Interviewer: What surface of the target does this minibinder cover?

Designer: A largely hydrophobic patch of strands on a DUF2147 domain-containing protein from Cupriavidus, along with the surrounding loops. The structures and binding effects we discuss are model predictions, not experimental findings.

Interviewer: The target is: MDRIRLLLLLTFTALHPLAWAAELSESDAGTYEWLKEDRTPMGVLYRFSRSGNKWVAFGKLPGKDWKAVSCDPGCEYRNSTAKEIQTYFPPSFREHNELACIQNMAQVFCRFTPVNEPRSRGYIFIVLVTGKPLPVRTRRLN

The starting binder is: MTFEEYLEILRELANLPNDEPPDPEKVKLVKEYIKEGKGRQALFAVLAYKIGSSLSKYFDEEDFEN

A model of the two together, with the target as the first chain:
């Protein structure tokens, strides 16, 4: 009994494929708000939608109209690489969460899924324009 | 002005203390750059990050029109 369990565990771990890196999909399309450190709204909104193989994004500042933020040449969103994701998140966060991100020159948009509680999935922005990646608390509105 | 020089100006603006007004020449350079139809997304990200700062007062809807 114990030798069979040990063999099955070793076989399972030895044959366990590397999980395909999760990517954002149409199910992640939606409207997101930025939150302050105290979790109250900042008034900034971002809206993402999937159009074919591209992400289309709009942003809204408080009291202003929606603006396209993914249509400038050279500023299209693309999937973040594993190496880039390692620079945005501390090792402990990366260890406990499955991460999928898209980015352009200005910012990163990520889904994080806790490995031990997948239904607690959340989203976070990383601001890049300051020269140091800075996380922004985020709440999905739809 | 190159895109890298533009991003350095934006970085300086994004790192200003919230109550410090920006250098008027830097604001002018940013407005000239985005008027050519480029770099608006990076400026938007800076303004989003700096909501409530003095910097927010120096840009408006017309700055983003095509």
């Amino acid at each position: 009994m114990d030798r069979i369990r040990l063999l099955l565990l070793l076989t399972f771990t030895a044959l366990h494929p590397l999980a395909w890196a999760a990517e954002l999909s149409e199910s992640d399309a939606g409207t997101y708000e930025w939150l302050k450190e105290d979790r109250t709204p900042m008034g900034v909104l971002y809206r993402f939608s999937r159009s074919g193989n591209k992400w289309v994004a709009f942003g809204k500042l408080p009291g202003k109209d929606w603006k396209a933020v993914s249509c400038d040449p050279g500023c299209e969103y693309r999937n973040s690489t594993a190496k880039e994701i390692q620079t945005y998140f501390p090792p402990s966060f990366r260890e406990h969460n499955e991460l999928a991100c898209i980015q352009n020159m200005a910012q990163v948009f990520c889904r994080f899924t806790p490995v031990n509680e997948p239904r607690s999935r959340g989203y976070i922005f990383i601001v890049l324009v300051t020269g140091k990646p800075l996380p922004v608390r985020t709440r999905r509105l739809n | 002005m190159t895109f890298e020089e533009y991003l350095e100006i934006l970085r300086e603006l994004a790192n200003l203390p919230n109550d410090e007004p920006p250098d008027p020449e830097k604001v002018k350079l940013v407005k000239e750059y985005i008027k050519e139809g480029k770099g608006r997304q990076a400026l938007f990200a800076v303004l989003a990050y700096k909501i409530g700062s003095s910097l927010s007062k120096y840009f408006d809807e017309e700055d983003f029109e095509n």

Each step makes swaps in the parent, the best binder so far. First come K38→E, G39→V and F64→M. Binder K38 has no stable contact, G39 grazes target D72, and F64 rests against target K67. Does the variant bind more or less avidly?

Designer: Less avidly, the model predicts. E38 reaches target G74, but V39 loses D72 and M64 only brushes K67. Loosening those peripheral contacts may be the cost.

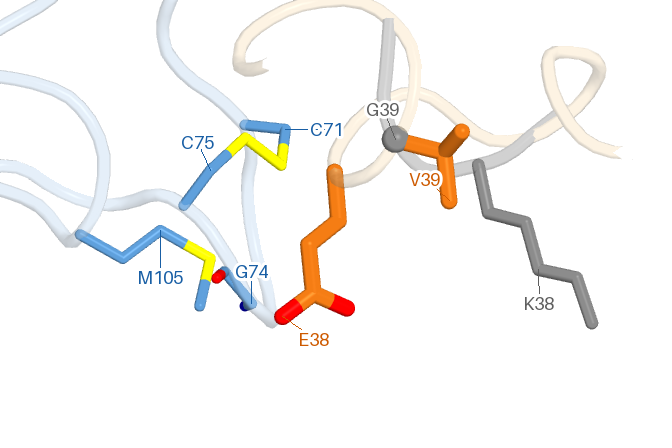
K38→E and G39→V near target G74 and C75, with the old binder overlaid on the new pose (old side chains gray, new orange, target residues blue). Throughout, dashed lines are the polar contacts of just the one model drawn; the text follows the consensus of the predictions, so the two can differ.

Interviewer: Next, Q41→N and A45→T, in the binder's third helix. Q41 hydrogen-bonds to target V69 and D72; A45 skims Y46, A106 and V129. Is association disrupted?

Designer: No, predicted association is promoted, and this becomes the parent. N41 keeps the V69 backbone bond and adds one to target N104. T45 meets A106 and V127 and hydrogen-bonds to Q107. Both seem to find polar partners within a greasy site, though their contributions can't be separated.

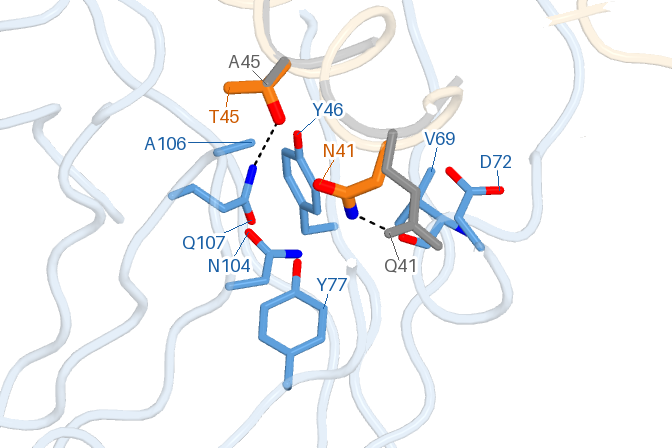
Q41→N and A45→T with target V69, N104, A106 and Q107.

Interviewer: Take K38→D and F44→V. K38 grazes target D72 and P73, while F44 sits among target Y46, G59, K60, L61 and V69. Does affinity go up or down?

Designer: Far down in the prediction, with no trustworthy pose to inspect. Valine probably cannot fill the ring's space, and an aspartate near target D72 may add repulsion.

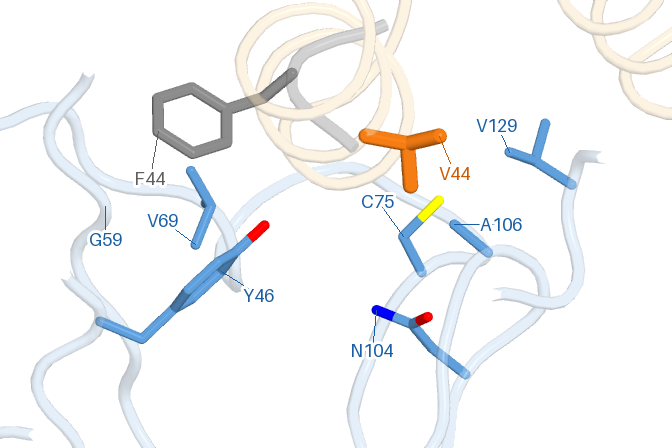
F44→V overlaid on the earlier pose, near target Y46, G59 and V69.

Interviewer: With A48→V and I51→Y, is affinity lost? A48 faces target W34 and V44; I51, in a loop, touches target V44 and P62.

Designer: Yes, the predicted loss is large. V48 keeps its partners, but Y51 retains only P62, and binder L47 leaves target L61. The extra bulk may fit poorly here.

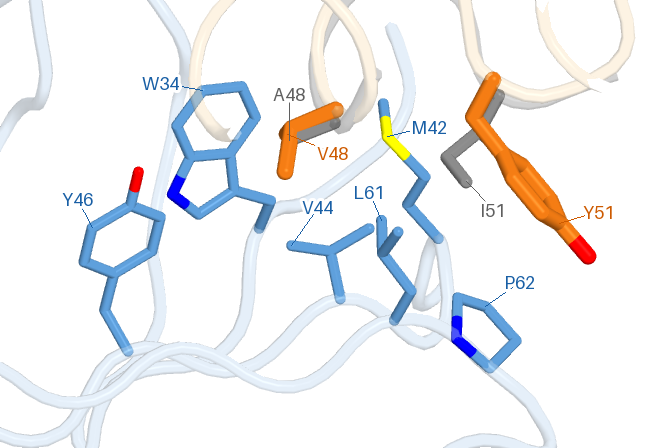
A48→V and I51→Y with target W34, V44 and P62.

Interviewer: How avidly does it bind with R11→K, T45→M and I51→G? R11 lies against target T130 and G131, T45 bonds to Q107, and I51 spans V44 and P62.

Designer: Less avidly than the parent, as modelled. K11 keeps only T130, M45 reaches target W34 and Y46 but gives up the hydrogen bond, and G51 holds nothing. New hydrogen bonds from binder N41 apparently don't compensate.

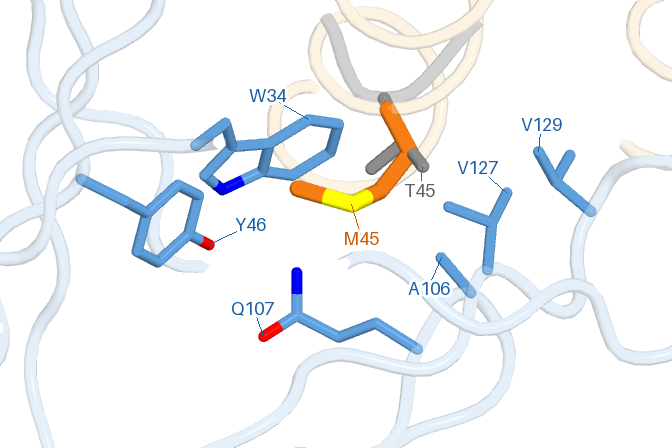
T45→M with target W34, Y46, A106 and Q107.

Interviewer: Do L7→A, A42→P and Y49→K disrupt association? L7 touches target M105, A42 skims A106, and Y49 covers V127, T130 and L134.

Designer: Yes, severely in the prediction, and no reliable pose emerges. Proline could distort the binder's central helix, and lysine would put a charge on a hydrophobic patch.

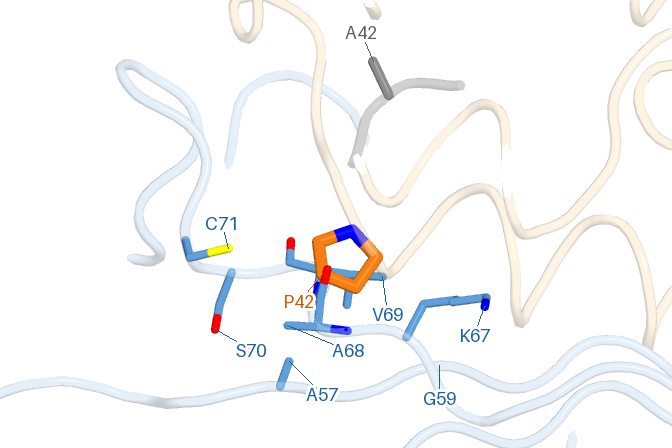
A42→P overlaid on the earlier pose, with target V69, S70 and C71.

Interviewer: Which way do N15→Q and L47→Y push affinity? N15 hydrogen-bonds to the backbone of target T130, and L47 leans on target L61.

Designer: Sharply down, by computation. Q15 loses the bond. Y47 still meets L61, but binder E61 loses its bond to target D65, and binder F64 leaves K67. The longer amide and larger ring may both be awkward fits.

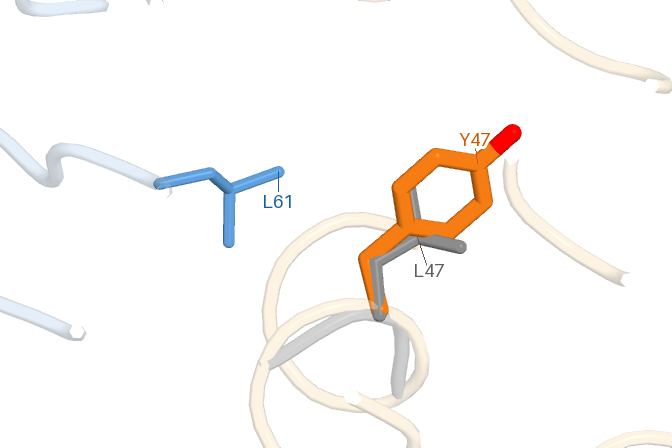
L47→Y beside target L61.

Interviewer: Now K38→N, E61→D and F64→H. K38 grazes target D72 and P73. E61 bonds to target D65's backbone and forms a salt bridge with K67, which F64 also touches. Is affinity lost?

Designer: Yes, predicted affinity falls. N38 grazes the same residues, but neither D61 nor H64 holds a contact. Binder D60 pairs with target K64, apparently too little to replace the hold on K67.

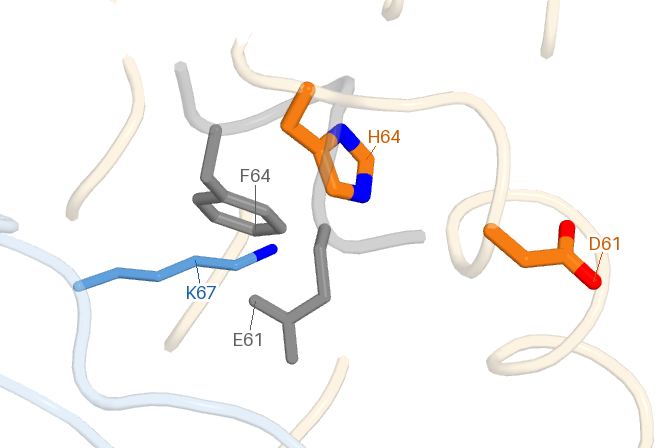
E61→D and F64→H near target K67, with the old binder overlaid on the new pose.

Interviewer: Consider R11→Q, E36→Q and A42→L. R11 touches target T130 and G131, E36 has no lasting contact, and A42 skims A106. More avid or less?

Designer: More avid in the model, so all three carry forward. Q11 adds a hydrogen bond to target G131's backbone, L42 nestles against M105 and A106, and Q36 stays clear. The added bond and hydrophobic cover plausibly outweigh losses elsewhere, including binder N41's bond to N104.

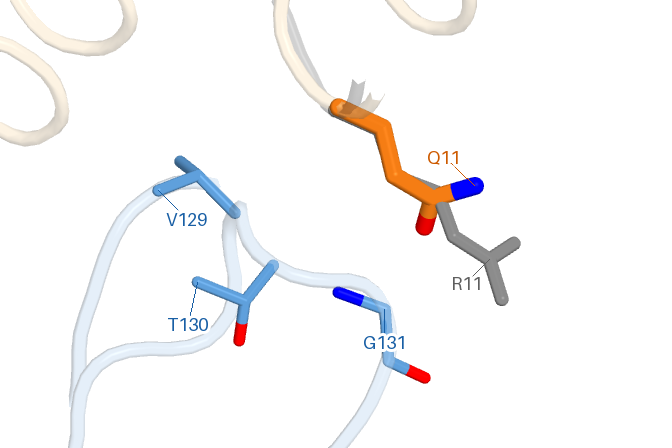
R11→Q with target V129, T130 and G131.

Interviewer: Is association disrupted by Q11→F, R40→D and I51→L? Q11 bonds to target G131, R40 forms a salt bridge with D72, and I51 spans V44 and P62.

Designer: Yes, the model expects heavy disruption. F11 touches target V129 and G131 without the bond, and L51 trades V44 for M42. D40 pairs with K67 in place of binder E61, but sits near the like-charged D72, a likely penalty.

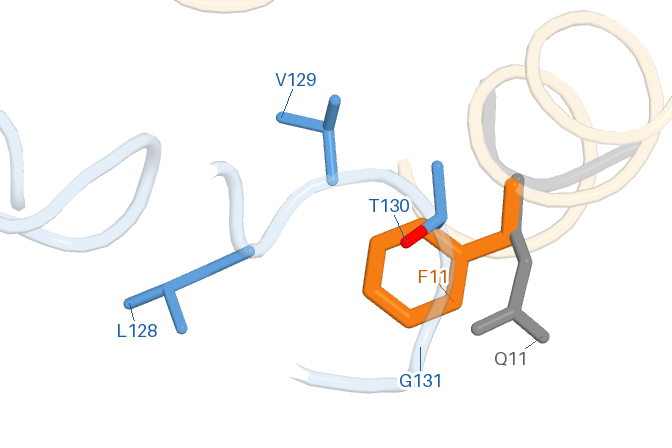
Q11→F with target V129, T130 and G131.

Interviewer: Then L7→K, I51→V and E61→D. L7 now just brushes target M105, I51 spans V44 and P62, and E61 engages K64, D65 and K67. Up or down?

Designer: Up, as predicted, giving a new parent. K7 has no stable contact, and V51 keeps both partners with less bulk. D61 retains the backbone bond and salt bridge and fits closer against target D65 and K67, which may help. Its earlier detachment therefore seems to depend on context, perhaps the accompanying F64→H.

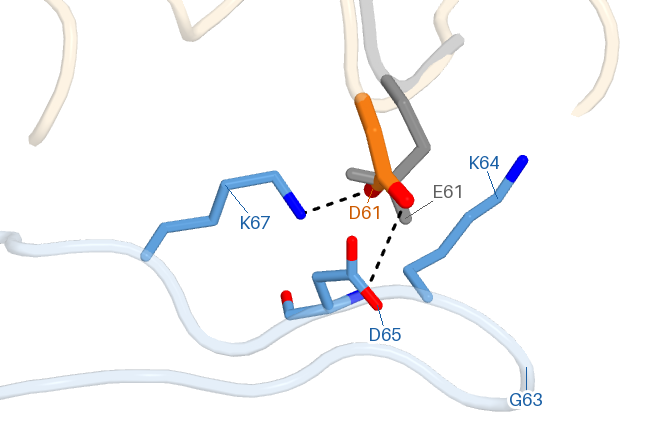
E61→D with target K64, D65 and K67.

Interviewer: Do V51→K and F59→V cost affinity? V51 touches target V44 and P62; F59 grazes target K64.

Designer: Yes, a great deal in the prediction. K51 keeps only P62, and V59 touches nothing. Every variant whose residue 51 leaves target V44 has fared worse, suggesting that this contact matters.

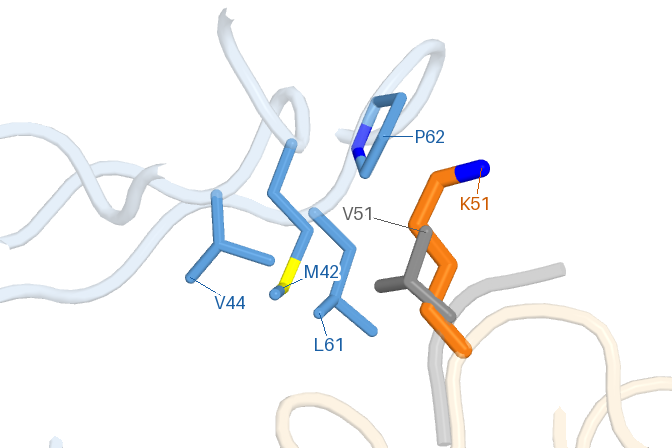
V51→K with target V44 and P62.

Interviewer: What about avidity with Q11→Y, A14→G and F44→M? Q11 now touches only target T130, A14 skims V129 and T130, and F44 is lodged between target Y46 and L61.

Designer: Predicted binding is less avid. Y11 adds G131, but M44 loses target Y46 and K60, and G14 only brushes T130. Methionine probably fills the site less well, and glycine may destabilize the first helix.

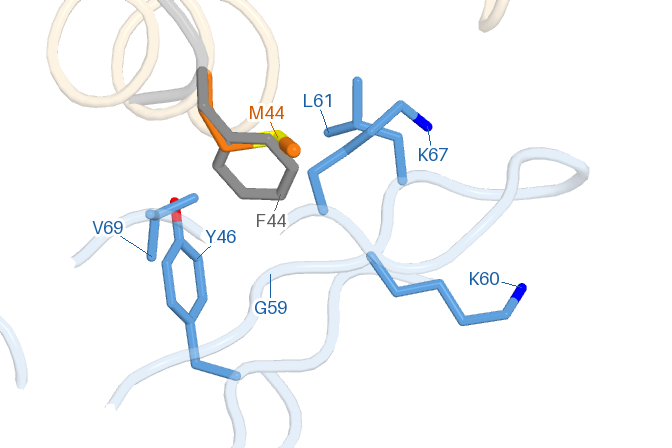
F44→M with target Y46, K60, L61 and V69.

Interviewer: Do N41→L, L42→A and F44→L disrupt association? N41 bonds to target V69, D72 and, once again, N104. L42 covers M105 and A106, and F44 reaches from Y46 to K67.

Designer: Yes, according to the model. L41 gains target Y77 but loses its hydrogen bonds, A42 loses A106, and L44 loses K60 and K67. Binder R40's salt bridge also goes. Hydrophobicity alone seems insufficient here.

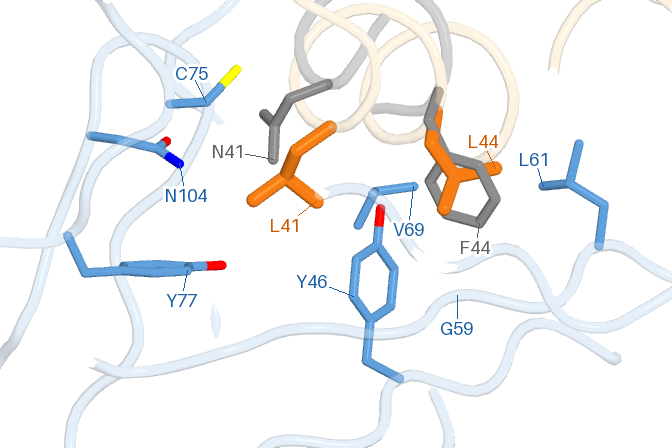
N41→L and F44→L with target Y46, V69, Y77 and N104.

Interviewer: Where do G39→A and D61→M move affinity? G39's backbone bonds to target D72; D61 bonds to D65 and pairs with K67.

Designer: In neither direction, the prediction suggests, so the parent stays. A39 only grazes D72, while M61 lies against target K64 and K67 without polar bonds. Losing the salt bridge may be offset by removing repulsion from D65.

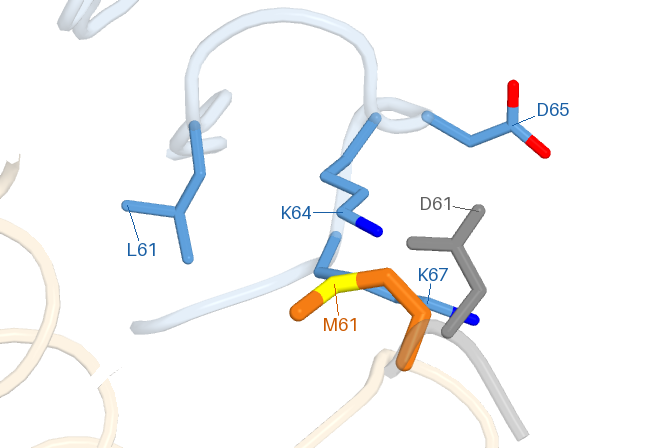
D61→M with target K64, D65 and K67.

Interviewer: Is affinity lost with Q11→S, L47→W and A48→V? Q11 touches target T130, L47 meets L61, and A48 faces W34 and V44.

Designer: Yes, the computed affinity drops. S11 bonds to T130's backbone, W47 adds target K64, and V48 adds Y46 and L61. Yet binder F44 loses Y46 and K60, so the larger neighbours may be crowding it out.

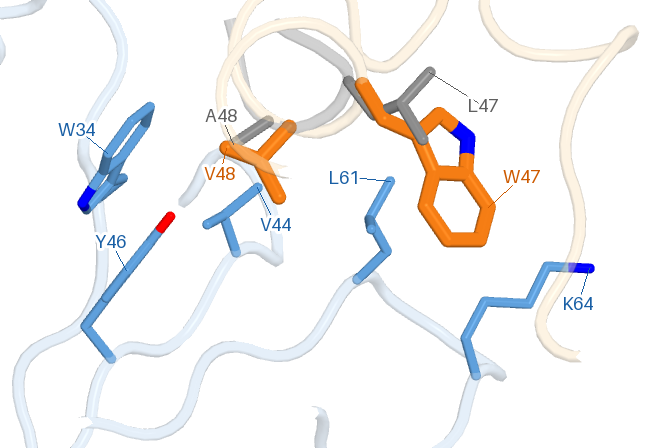
L47→W and A48→V with target W34, V44, Y46 and L61.

Interviewer: Which design is best overall?

Designer: The one carrying L7→K, R11→Q, E36→Q, Q41→N, A42→L, A45→T, I51→V and E61→D. Its modelled interface is confident, and it is predicted to bind far better than the start. Its sequence is: MTFEEYKEILQELANLPNDEPPDPEKVKLVKEYIKQGKGRNLLFTVLAYKVGSSLSKYFDDEDFEN

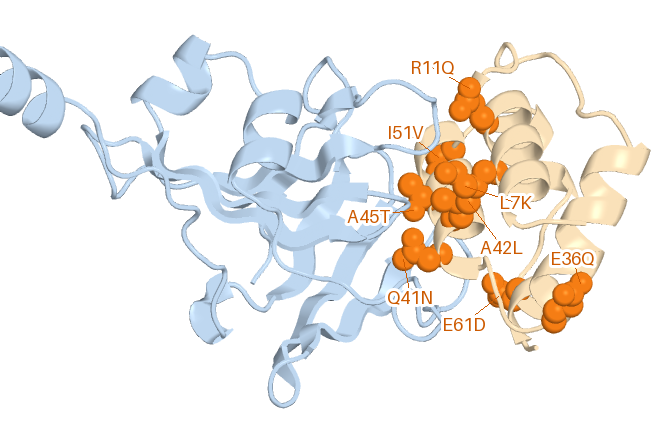
The final complex, with the target pale blue, the binder pale orange and changed side chains as orange spheres.

Interviewer: So what does this target want from a binder?

Designer: Since swaps came in groups, the lessons are inferences. The predictions favor a closely fitted third helix: phenylalanine at binder position 44, leucines at 42 and 47, alanine at 48 and tyrosine at 49, followed by valine or isoleucine at 51 to reach target V44. They favor small polar side chains at 41 and 45, bonding to target V69, N104 and Q107. Around the edge, they favor R40 opposite target D72, N15 against T130 and F64 on K67, while position 61 seems more tolerant. They argue against shrinking F44, enlarging 47 or 48, putting proline in the central helix, and adding charge at 49 or 51 or an acid near target D72.